Mutations in a nanobody designed against an archaeal ArnR1-like protein

The target was an ArnR1-like winged helix-turn-helix domain-containing protein from Archaea.

Target sequence: MTRSKSPPPSKAAERLMEYLDIIKMAQDQRGKALWYDIYRRAGNQYQTDSMIQYLQDNGLIGGNKEEGYHMTEKGHTWHDILKKHRDLVGVLTRELSGDRRKEW

Starting nanobody, numbered sequentially along the chain: EVQLVESGGGLVRAGGSLRLSCAASLRSSTLSIRGMGWFRQDPGKEREFVAAIIWSGGSTSYPDSVKGRFTISKDNARNAVYLQMNNLKPEDTAVYYCAVDASDGDPPFEFNYWGQGTQVTVSS

Co-folded model of the target and the binder:
Amino acid sequence: MTRSKSPPPSKAAERLMEYLDIIKMAQDQRGKALWYDIYRRAGNQYQTDSMIQYLQDNGLIGGNKEEGYHMTEKGHTWHDILKKHRDLVGVLTRELSGDRRKEW
Amino acid sequence: EVQLVESGGGLVRAGGSLRLSCAASLRSSTLSIRGMGWFRQDPGKEREFVAAIIWSGGSTSYPDSVKGRFTISKDNARNAVYLQMNNLKPEDTAVYYCAVDASDGDPPFEFNYWGQGTQVTVSS
């Protein structure tokens, strides 16, 4: 079974939010995320470099490997939107399902 | 949705060289290649990462076991990657698989299509 088409909006949004979370968690006191600190959270070099390239191409982060990366204003805005989307979907799913035995 | 055709495997003496090739055929106009790579596997063992290249920026990665001996490169026009393997050792004997990360632009970034593999055998 091929999955060549876009994933459901909630899955794609969840992945993008995870990437932005990784950047935010890797930031130091200056607001800079060093490549190594991103790598430690992403798990491998291909994923790290691919994630960084994707976020840079979309204007969500700036900087470079030598000085560190930071979220742009657009990055912060998208991160906030994605968090609100995840929260809303979670609430709606629980309310609409009618099954509350699995609180988690 | 994606077909991968590997070539270039074979038998070579230790210290020798081989060049593997892999071409990707994208069936859908909405798919694009985000990266390609090479993995290898001995029977009964887990698949081992060998090399990868990011399509957009050209960044490459290798494990320590092959760094300095293997070089991955790409040809954008042909949707192809190559693995130049130099100073081959008996430990490099394995089936080598081409893999591609192809998508319509959305995450995640993972290799989701695989070739059938080509045998590389390095004799003492």
């Amino acid at each position: 079974m091929t999955r060549s088409k876009s994933p459901p909006p909630s899955k794609a949004a969840e992945r993008l939010m995870e990437y932005l979370d990784i950047i935010k968690m890797a930031q130091d006191q200056r607001g800079k995320a060093l490549w190594y600190d991103i790598y430690r959270r992403a798990g491998n070099q291909y994923q790290t470099d691919s994630m960084i390239q994707y976020l840079q191409d979309n204007g969500l982060i700036g900087g470079n490997k030598e000085e560190g990366y930071h979220m742009t204003e657009k990055g912060h805005t998208w991160h906030d939107i994605l968090k609100k989307h995840r929260d809303l979907v979670g609430v709606l799913t629980r309310e609409l399902s009618g099954d509350r035995r699995k609180e988690w | 949705e994606v077909q991968l055709v590997e070539s270039g495997g074979g038998l070579v003496r230790a210290g020798g060289s081989l060049r593997l090739s892999c071409a990707a055929s994208l069936r859908s106009s909405t798919l694009s290649i985000r990266g390609m790579g090479w993995f290898r596997q001995d029977p009964g063992k887990e698949r081992e990462f060998v090399a990868a290249i990011i399509w957009s920026g050209g960044s490459t990665s290798y494990p320590d076991s092959v760094k300095g001996r293997f070089t991955i490169s790409k040809d954008n026009a042909r949707n192809a990657v190559y693995l130049q393997m130099n100073n081959l050792k008996p430990e490099d004997t394995a089936v080598y698989y081409c893999a591609v990360d192809a998508s319509d632009g959305d995450p995640p970034f993972e290799f989701n299509y695989w070739g059938q593999g080509t045998q590389v055998t390095v004799s003492s």

All structures and binding effects described here were predicted by a model, and none was measured in an experiment.

In round 1, Leu31Asn and Gly35Tyr were made together in CDR1, and the variant came out behind the starting design in the prediction. Neither nanobody could be placed reliably on the target, so contacts could not show whether the polar asparagine or the bulky tyrosine was responsible. The starting design remained the baseline.

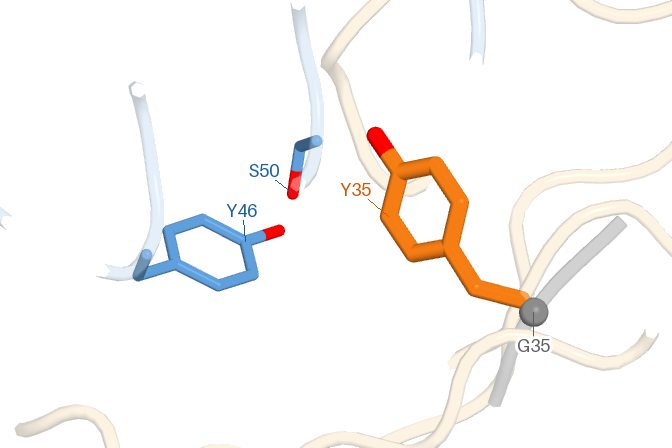
Gly35Tyr near target Tyr46 and Ser50, with the old binder laid onto the new pose (old side chain gray, new side chain orange, target residues blue). Throughout, dashed lines are the polar contacts of just the one model drawn; the text follows the consensus of the predictions, so the two can differ.

Round 2 paired Asp101Val with Phe109Met in CDR3 and was predicted to weaken binding. The mutations removed a negative charge and exchanged an aromatic ring for a flexible chain. With the binding mode still uncertain, there was no structural explanation, and both were dropped.

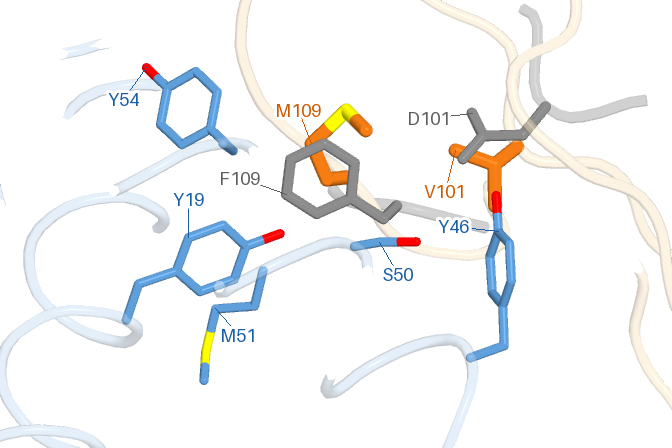
Phe109Met and Asp101Val with target Tyr19, Tyr46, Ser50, Met51 and Tyr54.

Tyr113Leu, tested in CDR3 in round 3, left the prediction about where it was. Replacing the phenol ring with an aliphatic side chain did not produce a well-defined complex, and the baseline stood.

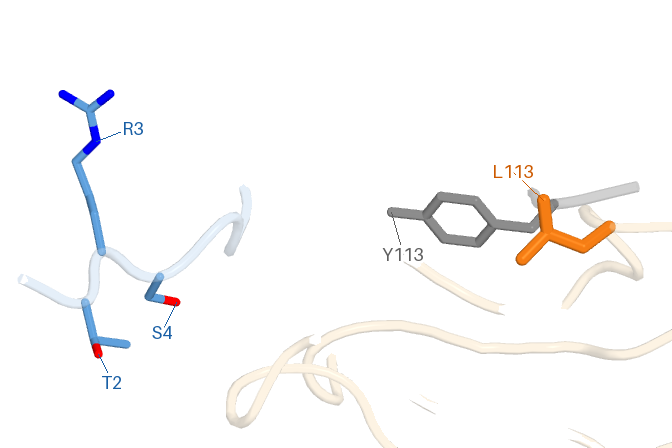
Tyr113Leu with target Thr2, Arg3 and Ser4.

Round 4 replaced two CDR3 aromatics through Phe109Ser and Tyr113Ser, and the pair was predicted to strengthen binding. The nanobody now took up a defined position against the target's helices, with Ser109 resting on target Arg15 and Ser113 making no persistent contact. A small polar residue at 109 may have let the loop settle where phenylalanine did not fit, although neither serine was tested alone. Both entered the baseline.

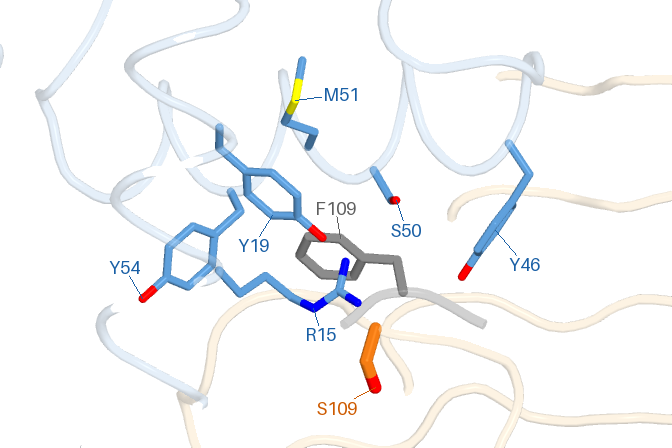
Phe109Ser with target Arg15, Tyr19, Tyr46, Ser50, Met51 and Tyr54.

In round 5, the CDR3 mutation Phe111Ile came out far behind in the prediction. Phe111 had lain against target Tyr46, and with isoleucine the complex was no longer reliably modelled. A short, branched side chain was probably a poor substitute for a broad ring next to that tyrosine. Phenylalanine was retained.

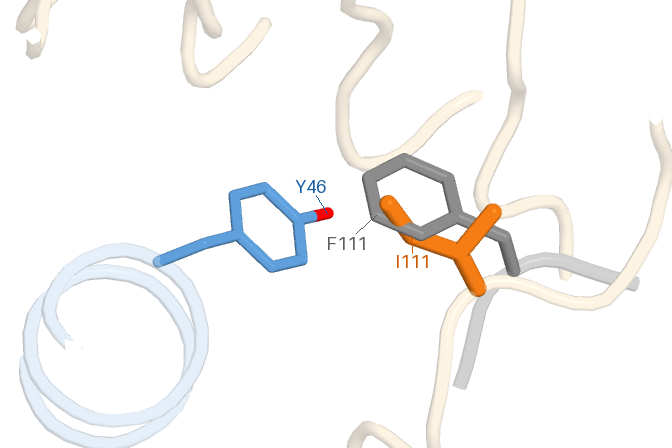
Phe111Ile beside target Tyr46.

Round 6 introduced Thr60Gln in CDR2, which was predicted to be harmless but no help. Both residues formed a backbone hydrogen bond with target Gln45, a contact that apparently depended little on the side chain at 60. The baseline kept threonine.

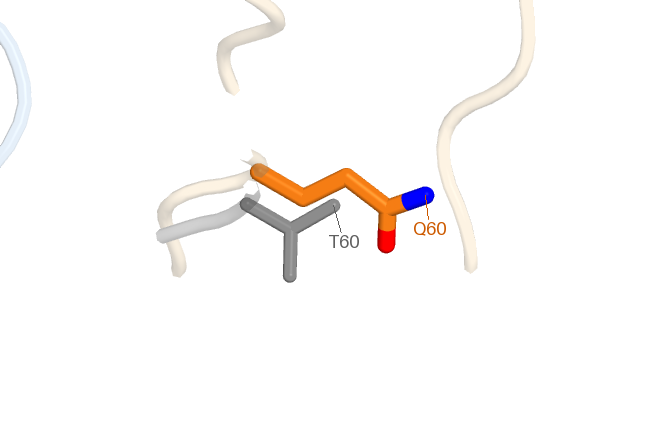
Thr60Gln, with no target residue near enough to be drawn.

Pro107Val in CDR3, the mutation of round 7, finished roughly level with the baseline in the prediction. Proline had touched target Ala12, Arg15, Leu16, Tyr19 and Tyr54, of which valine kept Arg15, Tyr19 and Tyr54. The nanobody also shifted, bringing Asp101 against target Tyr46. Ser59 lost its hydrogen bond to target Asp49, while Thr60 and Gly105 lost backbone hydrogen bonds to target Gln45 and Tyr54, respectively. The contacts did not explain why these losses cost so little, and the mutation was not adopted.

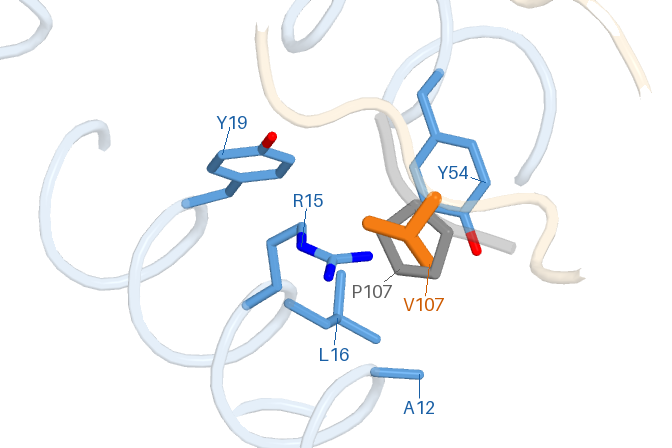
Pro107Val with target Ala12, Arg15, Leu16, Tyr19 and Tyr54.

Round 8 combined Ile54Val and Ser56Ala in CDR2 with Pro107Asn in CDR3, a set predicted to be harmful. In the baseline, Ile54 contacted target Tyr46, Asp49 and Ser50, Ser56 met target Gln53, and Pro107 occupied the patch around target Leu16 and Tyr19. The variant had no dependable placement. Trimming the CDR2 side chains or putting an amide on that largely hydrophobic patch could each have contributed, and all three mutations were discarded.

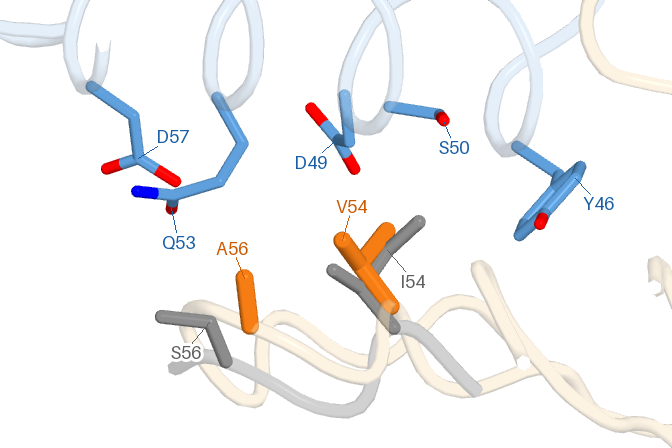
Ile54Val and Ser56Ala with target Tyr46, Asp49, Ser50, Gln53 and Asp57.

In round 9, Gly35Ser in CDR1 made little difference to predicted binding. Glycine had only grazed target Tyr46, whereas serine pressed against it and formed a hydrogen bond. Ile54 gained a contact with target Gln53 and Ser61 with target Tyr46, but Asp101 lost its hydrogen bond to that tyrosine. Trading one polar partner for another may have left no net benefit, and glycine stayed.

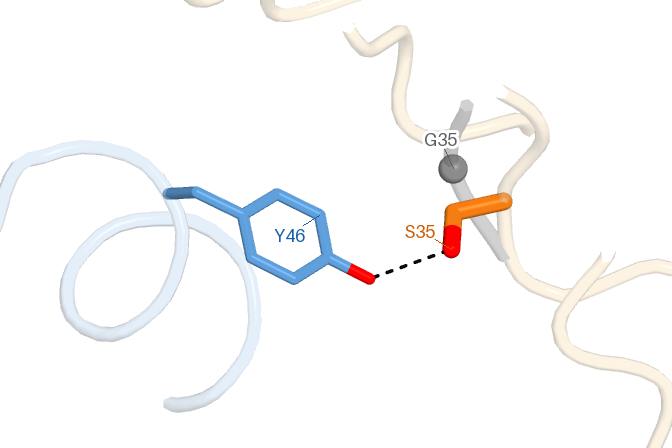
Gly35Ser beside target Tyr46.

Round 10 tested Phe111Leu in CDR3, which was predicted to weaken binding. The aromatic contact with target Tyr46 again gave way to an uncertain complex. Leucine cost less than isoleucine had, but together they suggested that hydrophobicity alone could not replace the ring. The baseline was unchanged.

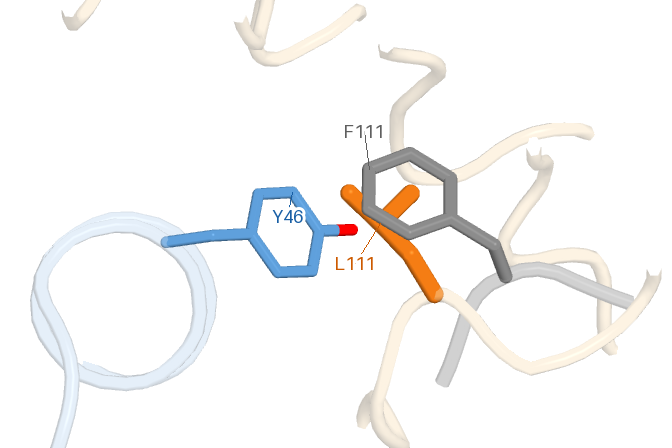
Phe111Leu beside target Tyr46.

Asp101Ile, made in CDR3 in round 11, was predicted to be very harmful. Aspartate had formed a hydrogen bond with target Tyr46, which the isoleucine side chain could not do, and the variant lacked a clear binding mode. Since that bond had disappeared without penalty in round 9, its loss was unlikely to be the whole cause. A branched, nonpolar residue may have suited this site poorly, which would also fit the result with valine in round 2. Aspartate was kept.

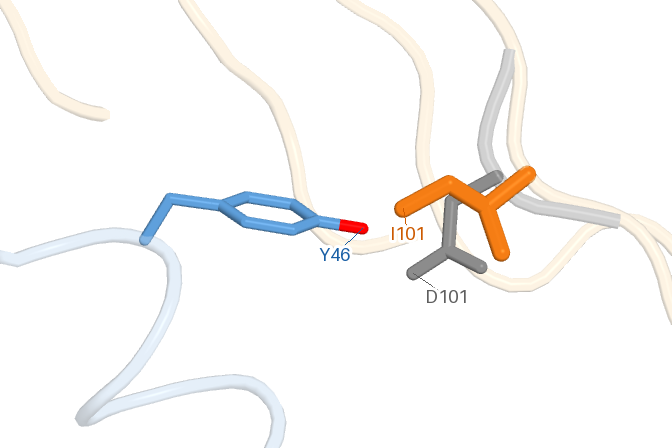
Asp101Ile near target Tyr46, with the variant laid onto the earlier design's pose.

Round 12 brought Asp104Leu and Phe111Tyr into CDR3, and the variant fell far behind in the prediction. Asp104 had made no lasting contact with the target, while Phe111 had sat against target Tyr46. The new complex could not be modelled with confidence. The added hydroxyl may have been hard to accommodate, or the loss of aspartate may have altered the loop, but the two effects could not be separated. Neither mutation was carried forward.

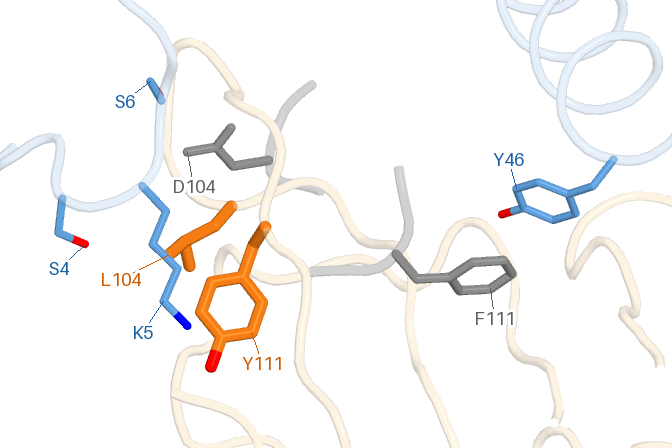
Asp104Leu and Phe111Tyr with target Ser4, Lys5, Ser6 and Tyr46, the variant laid onto the earlier design's pose.

In round 13, Ser56Lys in CDR2 was predicted to be helpful. Lysine preserved serine's contact with target Gln53, added a backbone hydrogen bond to it and formed a salt bridge with target Asp57. Elsewhere, Asp101 gained packing against target Tyr46. The benefit plausibly came from a long, positively charged side chain reaching a carboxylate that serine could not. Lys56 joined the baseline.

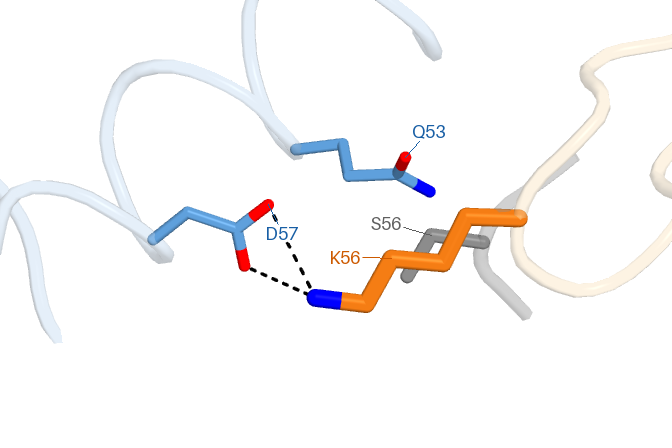
Ser56Lys with target Gln53 and Asp57.

Ser61Tyr, also in CDR2, came out ahead in the prediction for round 14. Serine had touched only target Gln45, whereas tyrosine spread across target Gln45, Tyr46 and Asp49 and formed a hydrogen bond with the aspartate. Hydrogen bonds from Ser59 to target Asp49 and from Asp101 to target Tyr46 disappeared, as did the backbone bond between Thr60 and target Gln45. The wider packing and new polar contact appeared to outweigh those losses, and Tyr61 was carried forward.

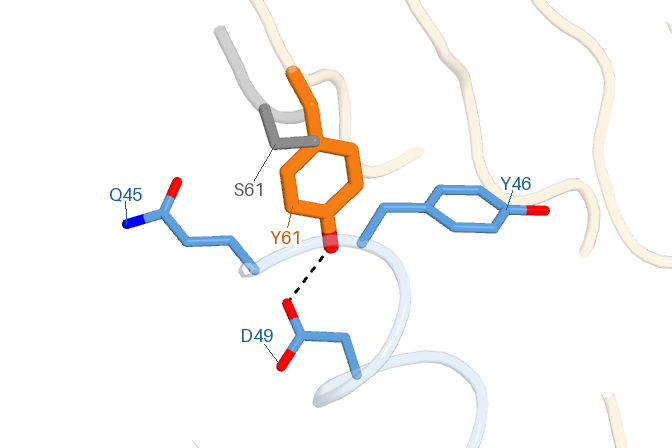
Ser61Tyr with target Gln45, Tyr46 and Asp49.

Round 15 combined Arg34Leu and Gly35Tyr in CDR1 with the CDR3 reversion Ser109Phe, and was predicted to weaken binding greatly. Arg34 had brushed target Tyr46, Ser50 and Tyr54, Gly35 had lightly touched target Tyr46, and Ser109 had leaned on target Arg15. No reliable placement emerged for the variant. Rings at 35 and 109 had both appeared in poorly defined complexes before, making crowding a plausible cause, though no single mutation could be blamed. The set was rejected.

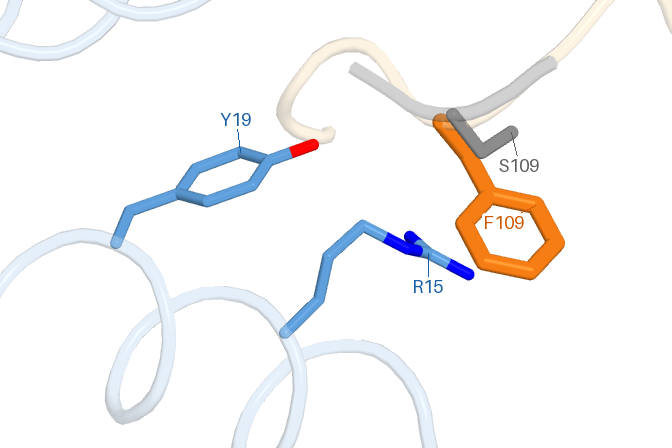
Ser109Phe near target Arg15 and Tyr19, with the variant laid onto the earlier design's pose.

In round 16, Tyr61Arg in CDR2 put the design far behind in the prediction. Tyrosine's contacts with target Gln45, Tyr46 and Asp49 were replaced by an ill-defined interface. Arginine could in principle have paired with the aspartate, so the result suggested that the fit of the ring and its hydroxyl mattered more here than opposite charge. Tyrosine remained.

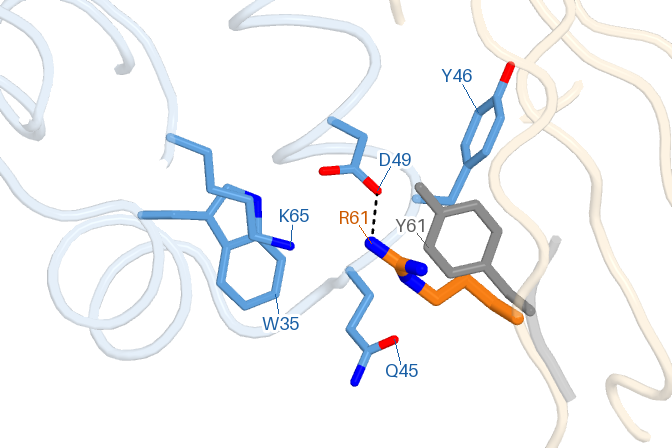
Tyr61Arg with target Trp35, Gln45, Tyr46, Asp49 and Lys65.

Round 17 made Thr30Val in CDR1, Ile54Leu in CDR2 and Glu110Asp in CDR3, which together were predicted to strengthen binding. Position 30 had no consistent target contact before or after, and Leu54 met target Tyr46, Asp49 and Ser50 as isoleucine had. Asp110 just reached target Gln47, where glutamate had held no regular contact, and Asp101 recovered its hydrogen bond to target Tyr46. A subtle improvement in fit was possible, but the contacts did not identify which mutation mattered. All three were kept.

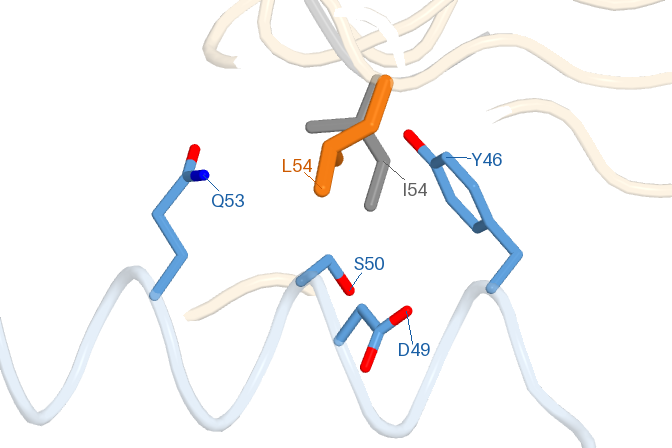
Ile54Leu with target Tyr46, Asp49, Ser50 and Gln53.

The round 17 design was the best overall, finishing far ahead of the start in the prediction with a confidently modelled interface. It carried Thr30Val, Ile54Leu, Ser56Lys, Ser61Tyr, Phe109Ser, Glu110Asp and Tyr113Ser.

Final nanobody: EVQLVESGGGLVRAGGSLRLSCAASLRSSVLSIRGMGWFRQDPGKEREFVAAILWKGGSTYYPDSVKGRFTISKDNARNAVYLQMNNLKPEDTAVYYCAVDASDGDPPSDFNSWGQGTQVTVSS

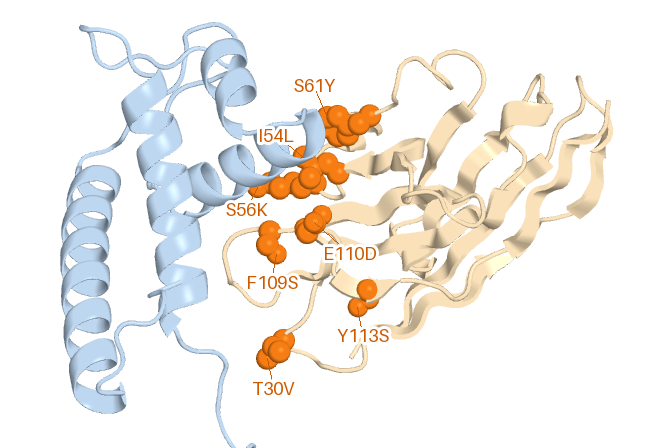
The final complex, with the target pale blue, the binder pale orange and the side chains that differ from the start as orange spheres.

Overall, the predictions favored a binder that surrounded target Tyr46 with CDR2 and CDR3. This involved a small Ala52, an aliphatic Leu54, a hydrogen-bonding Asp101 and the aromatic rings of Tyr61 and Phe111, with Tyr61 also bonding to target Asp49. At 56, they favored a long, positive side chain able to lie along target Gln53 and reach target Asp57.

The neighboring patch around target Arg15, Tyr19 and Tyr54 was covered by compact CDR3 residues. Pro107, Pro108 and Ser109 supplied packing, while Gly105 and Pro108 made backbone hydrogen bonds to target Tyr54 and Tyr19, respectively. The roles of Ala52, Gly105 and Pro108 rested on modelled contacts alone, since they were never mutated. Serine at 35, glutamine at 60 and valine at 107 were tolerated without predicted gain. The predictions argued against isoleucine or leucine at 111, a branched hydrophobic residue at 101 and arginine at 61, and, on the weaker evidence of combined mutations, against bulky rings at 35 and 109.